Editing a nanobody against nuclear receptor 2C2-associated protein

The surface this nanobody covers on nuclear receptor 2C2-associated protein is made mostly of loops, where aromatic rings lie among polar and charged side chains. All structures and binding outcomes here are computed, and none has been tested by experiment.

Target sequence: MTHSLVCPETVSRVSSVLNRDTRQFGKKHLFDQNEETCWNSDQGPSQWVILEFPQRIRVFQLQIQFQGGFSSRRGHLEGSQGSEALSKIVDFYPEDNNSLQTFPVPAAEVDQLKVTLEDATDFFGRVVIYHLRVLGERV

Starting nanobody: EVQLVESGGGLVQPGRSLTLSCAASGFIIIDYDMGWYRQAPGKQRELVAAIWITLTEYADSVKGRFTISRDNAKNSIYLQMNSLRPEDTALYYCAAIQAGVMESYWGQGTQVTVSS

Backbone model:
């Protein structure tokens, strides 16, 4: 299936929001499938998104659409099950453009994911994401 | 009509200085991230200096030599380039972008050539 596993029961958190304006720039815009809305982080050396799923999933792909100029040259995906600590699943290396980019993930069973974005292309360390999709199966 | 117009480029000897100007019309620059980019022949365009709100940042290759500034009353940004080197030779562009807005504005560029 090519559907994102993010659903209304998924709990999400982000590292920062530009000017703390969650209405305009907040995390909900990562998943609302609206081409005109996005998550804007504030400045910083790294940015992240944490997703907590209501049940275990098997992830095989991550999709991210950045705004060019506000992307990340390097990222990594971490995951865990239950009360276990996060462990690294994969590194990925986005291109600095506006396209929806696809990153393969070695199949991993988790109920929590953390996407970390480093080495921002913006001089001030901001990241802008229009869509974040987690593809896989519910277990 | 939205325009960005660069000026101040030219041929200069190494070690000399130039000031680039970029005048914007059709929009108010204070609402944008403003920046100077450059592209040398055969190379990718690179961000040289940026100004956002009151913050400024520079590419490592120009730190300490170049200074970006903004004059909101004149709706313009500037790039003071000191201690110029042959590797600074490029077409310099002014650009206006906003985080979270896909549309961006670019000038036509002004050529800077540093050679003996």
């Amino acid at each position: 299936m090519t559907h994102s596993l993010v659903c209304p029961e998924t709990v999400s958190r982000v590292s920062s929001v530009l000017n703390r304006d969650t209405r305009q720039f907040g995390k909900k815009h990562l998943f609302d499938q609206n081409e005109e809305t996005c998550w804007n982080s504030d400045q910083g050396p790294s940015q992240w998104v944490i997703l907590e799923f209501p049940q275990r999933i098997r992830v095989f792909q991550l999709q991210i659409q950045f705004q060019g100029g506000f992307s990340s040259r390097r990222g990594h995906l971490e995951g865990s099950q239950g009360s276990e600590a996060l462990s690294k699943i994969v590194d990925f290396y986005p291109e600095d453009n506006n396209s929806l980019q696809t990153f393969p993930v070695p199949a991993a069973e988790v109920d929590q994911l953390k996407v970390t974005l480093e080495d921002a292309t913006d001089f001030f360390g901001r990241v802008v994401i229009y869509h974040l999709r987690v593809l896989g199966e519910r277990v | 009509e939205v325009q960005l117009v660069e000026s101040g480029g030219g041929l200069v000897q190494p070690g000399r200085s130039l000031t680039l100007s970029c005048a914007a019309s059709g929009f108010i620059i204070i609402d944008y991230d403003m920046g100077w980019y450059r592209q040398a022949p055969g190379k990718q365009r690179e961000l040289v200096a940026a100004i956002w709100i009151t913050l400024t940042e520079y590419a490592d290759s120009v730190k300490g030599r170049f200074t970006i500034s903004r004059d909101n009353a004149k709706n313009s940004i500037y790039l003071q380039m000191n201690s110029l080197r042959p590797e600074d030779t490029a077409l310099y562009y002014c650009a206006a972008i906003q985080a979270g807005v896909m549309e961006s504005y670019w000038g036509q560029g002004t050529q800077v050539t540093v050679s003996s």

Residues are numbered sequentially along each chain, without an antibody numbering scheme. The binder starts with all three of its binding loops, the CDRs, on the target. Asp33 in CDR1 forms a salt bridge with target Arg126. CDR2 and framework Leu47 cover target Phe123 and Phe124, while CDR3 lies against target Phe70 and Tyr130 and hydrogen-bonds through its backbone to target Asn40 and Gln67.

Step 1. Carrying E57Y in CDR2 and A99V in CDR3, the complex is predicted to be less stable than the start. Binder Glu57 rests on target Phe123 and Phe124, and binder Ala99 meets target Phe70 while its backbone bonds to Asn40. Larger side chains may crowd either spot, but the variant has no reliable pose to show this. The starting design stays.

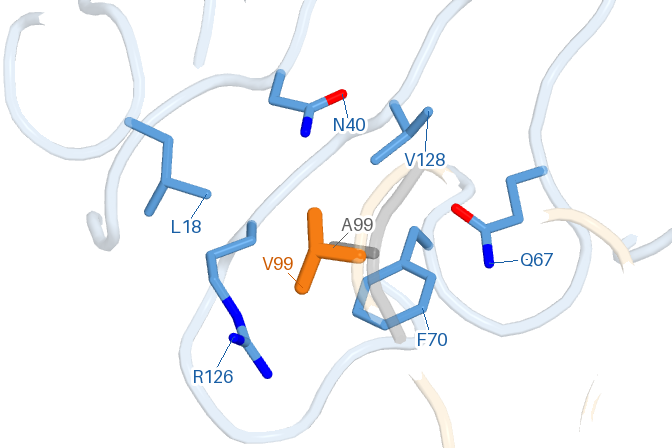
A99V near target Asn40, Gln67 and Phe70, with the old side chain gray, the new one orange and target residues blue. Dashes in these pictures mark polar contacts in a single prediction; the description keeps to bonds found in a majority of the models.

Step 2. The thing to know about W52D with E57I, both in CDR2, is that the pair greatly weakens the predicted interaction. Binder Trp52 spreads across target Leu18, Phe124 and Arg126, a surface that a small, charged aspartate would probably cover poorly. The variant cannot be placed with confidence, and neither edit is kept.

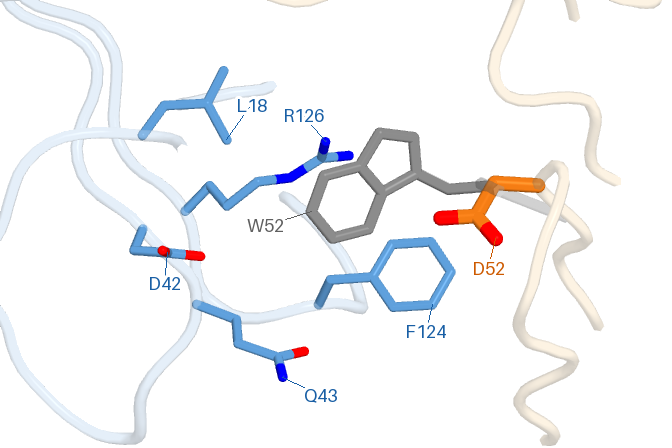
W52D beside target Leu18, Phe124 and Arg126.

Step 3. For Y58W in CDR2 with I97L and M102D in CDR3, the computed binding outcome is a large loss against the start. Beforehand, binder Tyr58 grazes target Phe123, Ile97 leans on target Phe70, and Met102 lies against target Asn98 and Tyr130. Aspartate may be a poor substitute for methionine's long nonpolar chain, but with three edits and an uncertain pose the cause stays open. All are dropped.

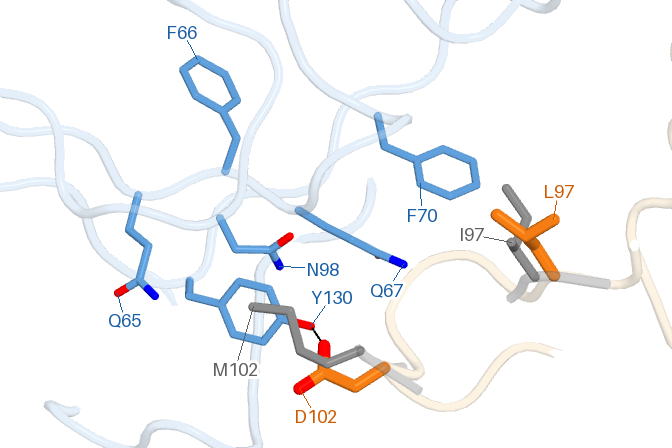
M102D and I97L with target Gln67, Phe70, Asn98 and Tyr130.

Step 4. The variant with E57G and M102K is predicted to bind more tightly than the start. Binder Gly57 gives up most of the contact with target Phe123 and Phe124. Binder Lys102 leaves target Asn98 but stays on Tyr130 and adds a hydrogen bond to the backbone of target Glu35. Lysine plausibly suits this spot because it combines a hydrocarbon stem with a polar tip, though either edit could supply the gain. Elsewhere, binder Ala50 reaches target Phe123, and binder Asp33 sits near the like charge of target Asp122. Both edits are carried forward.

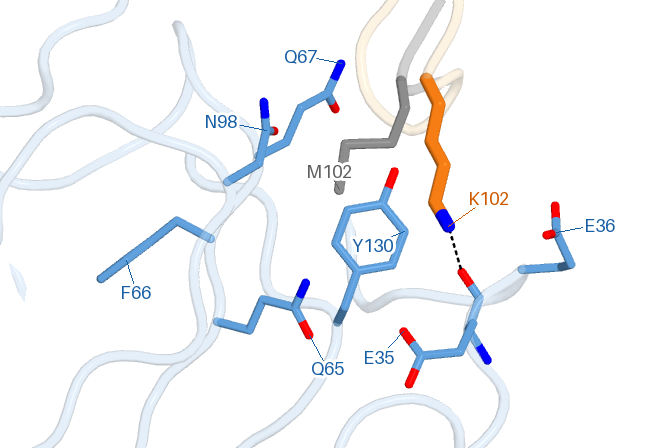
M102K among target Glu35, Asn98 and Tyr130.

Step 5. Here is what G100S in CDR3 does to this binder: it sharply lowers predicted affinity. The backbone at position 100 still bonds to target Gln67, but neighboring binder Ala99 loses its bond to target Asn40. Glycine fits tight spaces and unusual backbone angles, so even a small side chain may distort the loop. Gly100 stays.

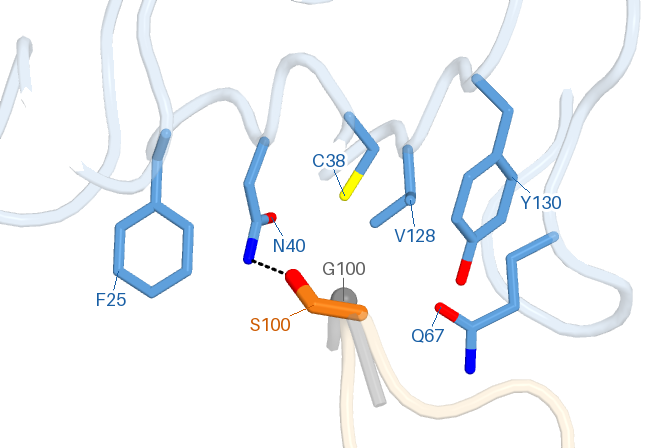
G100S near target Cys38, Asn40, Gln67 and Tyr130.

Step 6. With L55M in CDR2, the modelled complex appears about as stable as the best design so far. Methionine keeps leucine's contact with target Phe124 and also reaches target Gln43, while binder Asp33 is no longer close to target Asp122. Either nonpolar side chain seems adequate, and an extra contact need not bring a benefit. Leu55 is retained.

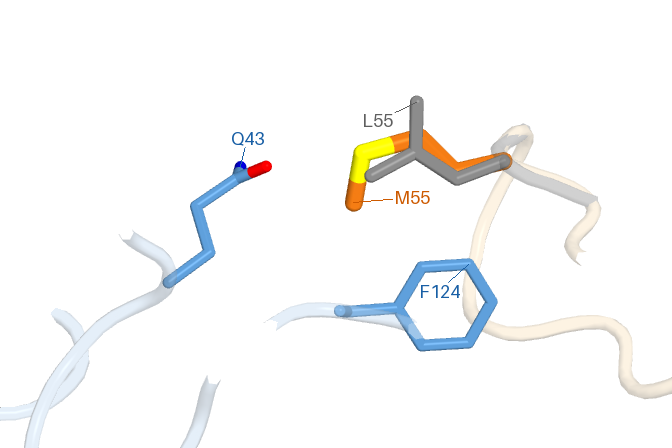
L55M beside target Gln43 and Phe124.

Step 7. Combining T56F in CDR2 with G100F greatly weakens the predicted interaction. Binder Thr56 only brushes target Phe124, whereas the Gly100 backbone bonds to target Gln67. No dependable pose emerges, but a ring at position 100 is a likely problem, since even serine is poorly tolerated there. Both edits are discarded.

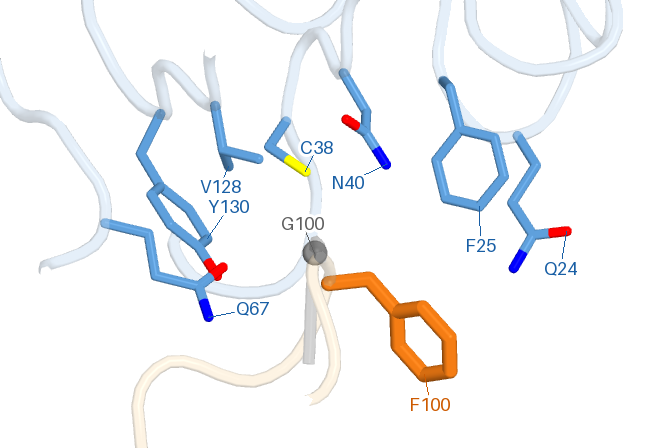
G100F with target Phe25, Asn40, Gln67 and Tyr130.

Step 8. For I51D, W52F and A59E, all in CDR2, the predicted outcome is a large loss against the best design so far. Binder Ile51 and Ala59 lie at the fringes of target Phe124 and Phe123 respectively, while Trp52 makes broad contact. A smaller ring or new acidic groups near this nonpolar patch could be responsible, but the pose is too uncertain to say. None is kept.

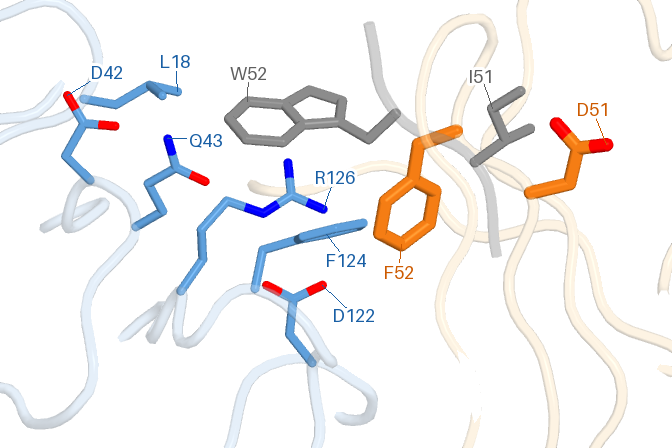
W52F and I51D near target Leu18, Phe124 and Arg126.

Step 9. The CDR2 variant with A50V, I51W and T56Y is expected to bind less tightly than the best design so far. Binder Val50 touches target Phe123 and Phe124 as alanine does, Trp51 has no steady contact, and Tyr56 skims target Phe124 as threonine does. These small differences do not explain the loss. The edits are set aside.

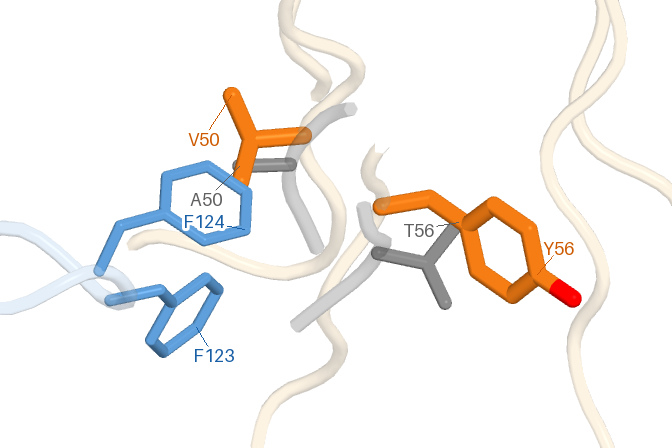
A50V and T56Y beside target Phe123 and Phe124.

Step 10. Made alone, I97L raises predicted affinity. Leucine sits on target Phe70 as isoleucine does, and binder Asp33 now touches that ring too. Moving the side chain's branch point away from the backbone may allow a closer fit. This also suggests that the loss in step 3 comes from its other edits. Leu97 joins the best design so far.

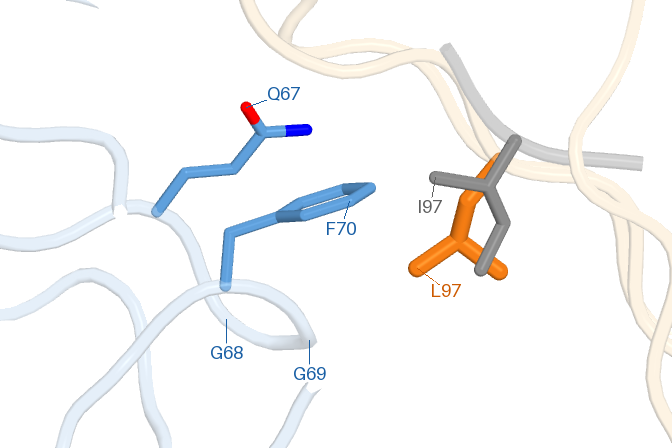
I97L with target Gln67, Gly68, Gly69 and Phe70.

Step 11. Carrying L97I, A99P and V101K in CDR3, the modelled complex appears less stable than the best design so far. The edited positions keep their contacts with target Phe70, Asn40 and Gln67. However, binder Asp33 leaves target Phe70, and binder Lys102 loses the salt bridge it makes to target Glu35 in the Leu97 design. Undoing step 10 probably contributes, and the set is dropped.

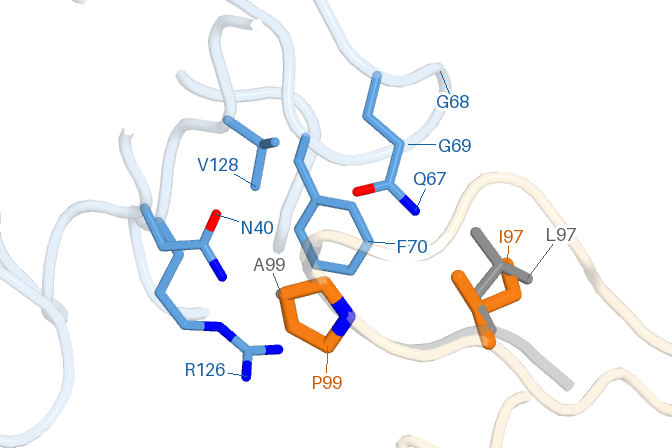
A99P and L97I near target Asn40, Gln67 and Phe70.

Step 12. The pair L97I and V101K, without the proline, weakens the predicted interaction. Binder Lys101 keeps valine's backbone bond to target Gln67, and Ile97 still meets target Phe70, but binder Asp33 again loses that ring. The return to isoleucine could account for the result, leaving the effect of Lys101 unresolved. Leu97 and Val101 stay.

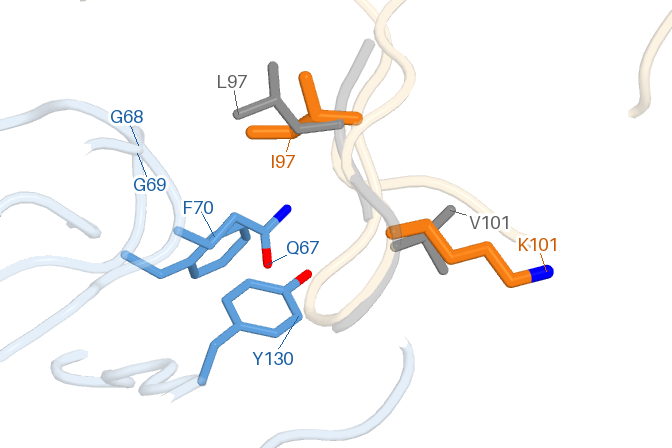
L97I and V101K beside target Gln67, Phe70 and Tyr130.

Step 13. The computed binding outcome for Y58R, V101S and K102E is a large loss. In the best design so far, Tyr58 grazes target Phe123, Val101 bonds to target Gln67, and Lys102 pairs with target Glu35 while lying on Tyr130. Glutamate at 102 would set acid against acid, a plausible cause that cannot be confirmed without a reliable pose or a single-edit variant. Nothing is carried forward.

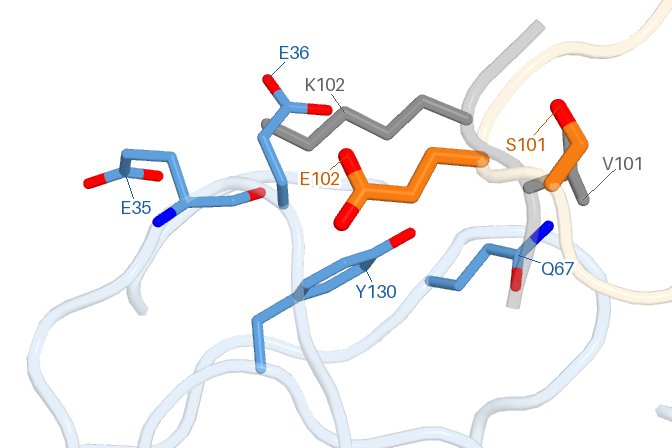
K102E and V101S laid onto the earlier design's pose, with target Glu35, Gln67 and Tyr130.

Step 14. The variant with I29F in CDR1 and L97Y and Q98R in CDR3 is predicted to bind more tightly than the best design so far. Binder Tyr97 rests on target Phe70, which Asp33 no longer touches. Binder Arg98 keeps the backbone bond to target Gln67, and position 29 has no steady contact before or after. Contact between aromatic rings may help, but no edit can be credited alone. All three are carried forward.

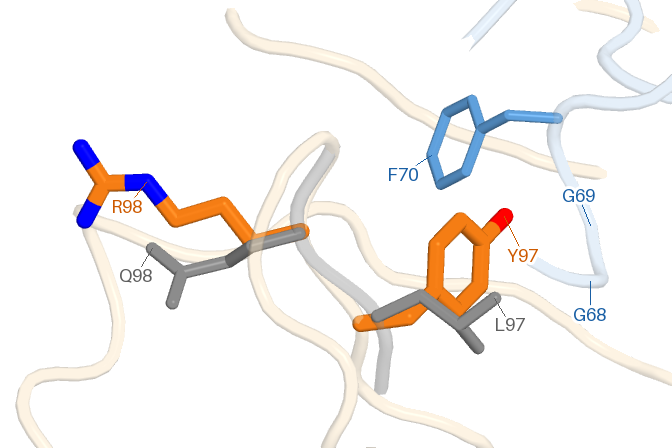
L97Y and Q98R beside target Gly68, Gly69 and Phe70.

Step 15. Here is what A50V, W52D and Y97I do together: they sharply lower predicted affinity. Binder Trp52 by now spans target Leu18, Gln43, Phe124 and Arg126, of which Asp52 keeps only Phe124. Binder Val50 adds contact with target Phe124, and Ile97 stays on target Phe70. Losing tryptophan's broad ring is the likeliest cause, in line with steps 2 and 8, though the other edits may contribute. None is retained.

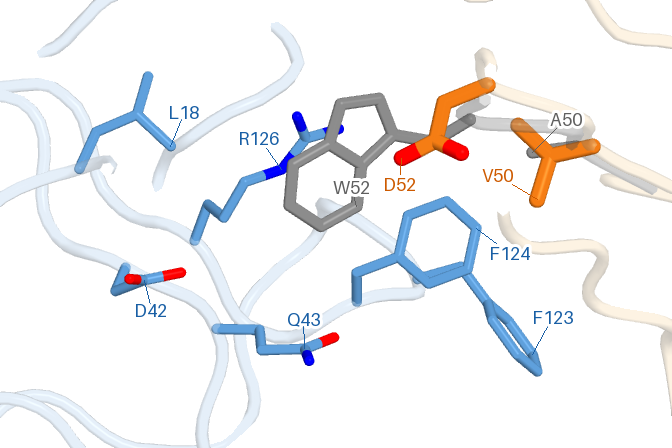
W52D and A50V with target Leu18, Gln43, Phe123, Phe124 and Arg126.

Step 16. With K102G, the modelled complex appears far less stable than the best design so far. In that design, binder Lys102 lies on target Tyr130 with no steady bond to Glu35, and glycine leaves only faint contact with target Gln67 and Tyr130. This suggests that lysine's stem matters in its own right, although glycine may also loosen the loop. Lys102 stays.

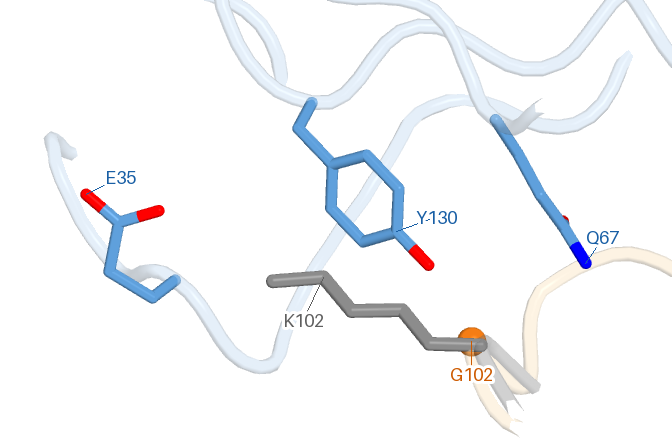
K102G near target Glu35, Gln67 and Tyr130.

Step 17. The thing to know about A99P with K102L is that the pair leaves the predicted interaction about the same. Binder Pro99 stays on target Phe70 and regains a backbone bond to target Asn40 that Ala99 now lacks. Binder Leu102 covers target Tyr130 and also reaches Gln67 and Asn98. A positive charge at 102 therefore seems dispensable, unless the edits offset each other. Neither is adopted.

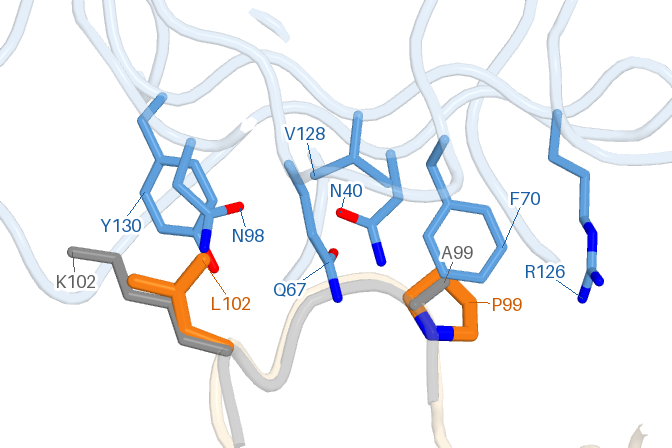
A99P and K102L among target Asn40, Gln67, Phe70, Asn98 and Tyr130.

Step 18. For Y58H, G100R and V101L, the predicted outcome is a large loss against the best design so far. Binder Tyr58 has little contact to lose, but the backbones of Gly100 and Val101 both bond to target Gln67. The variant has no trustworthy pose, though a bulky arginine at 100 probably disturbs this stretch, consistent with steps 5 and 7. The edits are dropped.

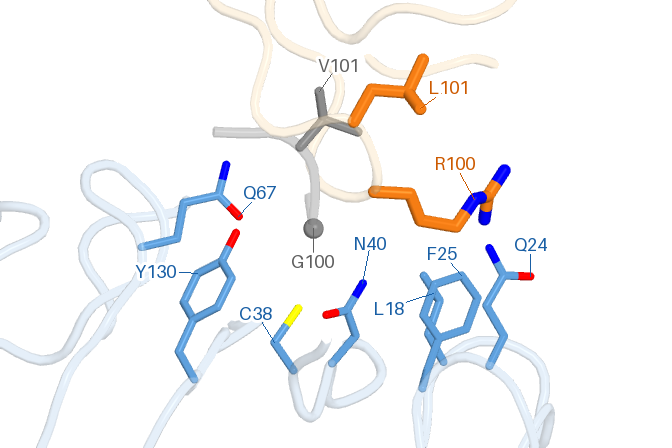
G100R and V101L laid onto the earlier design's pose, with target Asn40, Gln67 and Tyr130.

The best design overall comes from step 14 and differs from the start by I29F, E57G, I97Y, Q98R and M102K. Its predicted binding is far better than the start's, and its interface is modelled with moderate confidence.

Final nanobody: EVQLVESGGGLVQPGRSLTLSCAASGFIFIDYDMGWYRQAPGKQRELVAAIWITLTGYADSVKGRFTISRDNAKNSIYLQMNSLRPEDTALYYCAAYRAGVKESYWGQGTQVTVSS

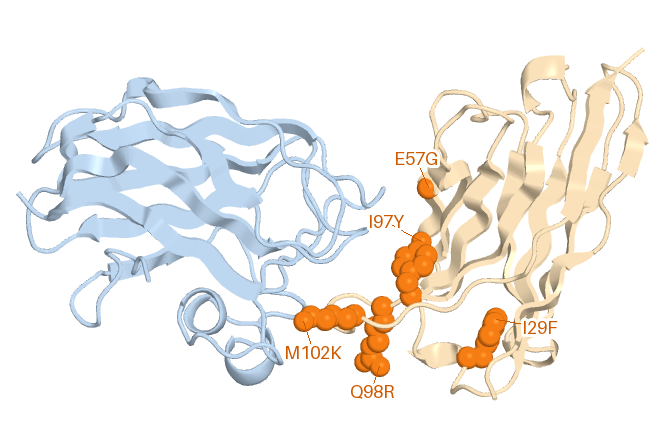
The whole final complex, with the target pale blue, the binder pale orange and side chains that differ from the start as orange spheres.

The predictions favor a binder that covers this target's aromatic patches. Binder Leu47, Ala50, Trp52 and Leu55 cover target Phe123 and Phe124, with methionine serving about as well at 55, and Asp33 supplies an acid for target Arg126. A broad ring at 52 looks important, although tryptophan is never replaced alone. Against target Phe70, binder position 97 does better with leucine than isoleucine, and better again with tyrosine in the company of Phe29 and Arg98.

The predictions also favor keeping the backbone of binder residues 98, 100 and 101 bonded to target Gln67, with glycine at 100. Position 102 appears to need a side chain long enough to lie on target Tyr130, such as lysine or leucine. The edits to avoid are any side chain at 100, glycine at 102 and, on the less direct evidence of combined edits, an acid at 102 or a smaller residue at 52.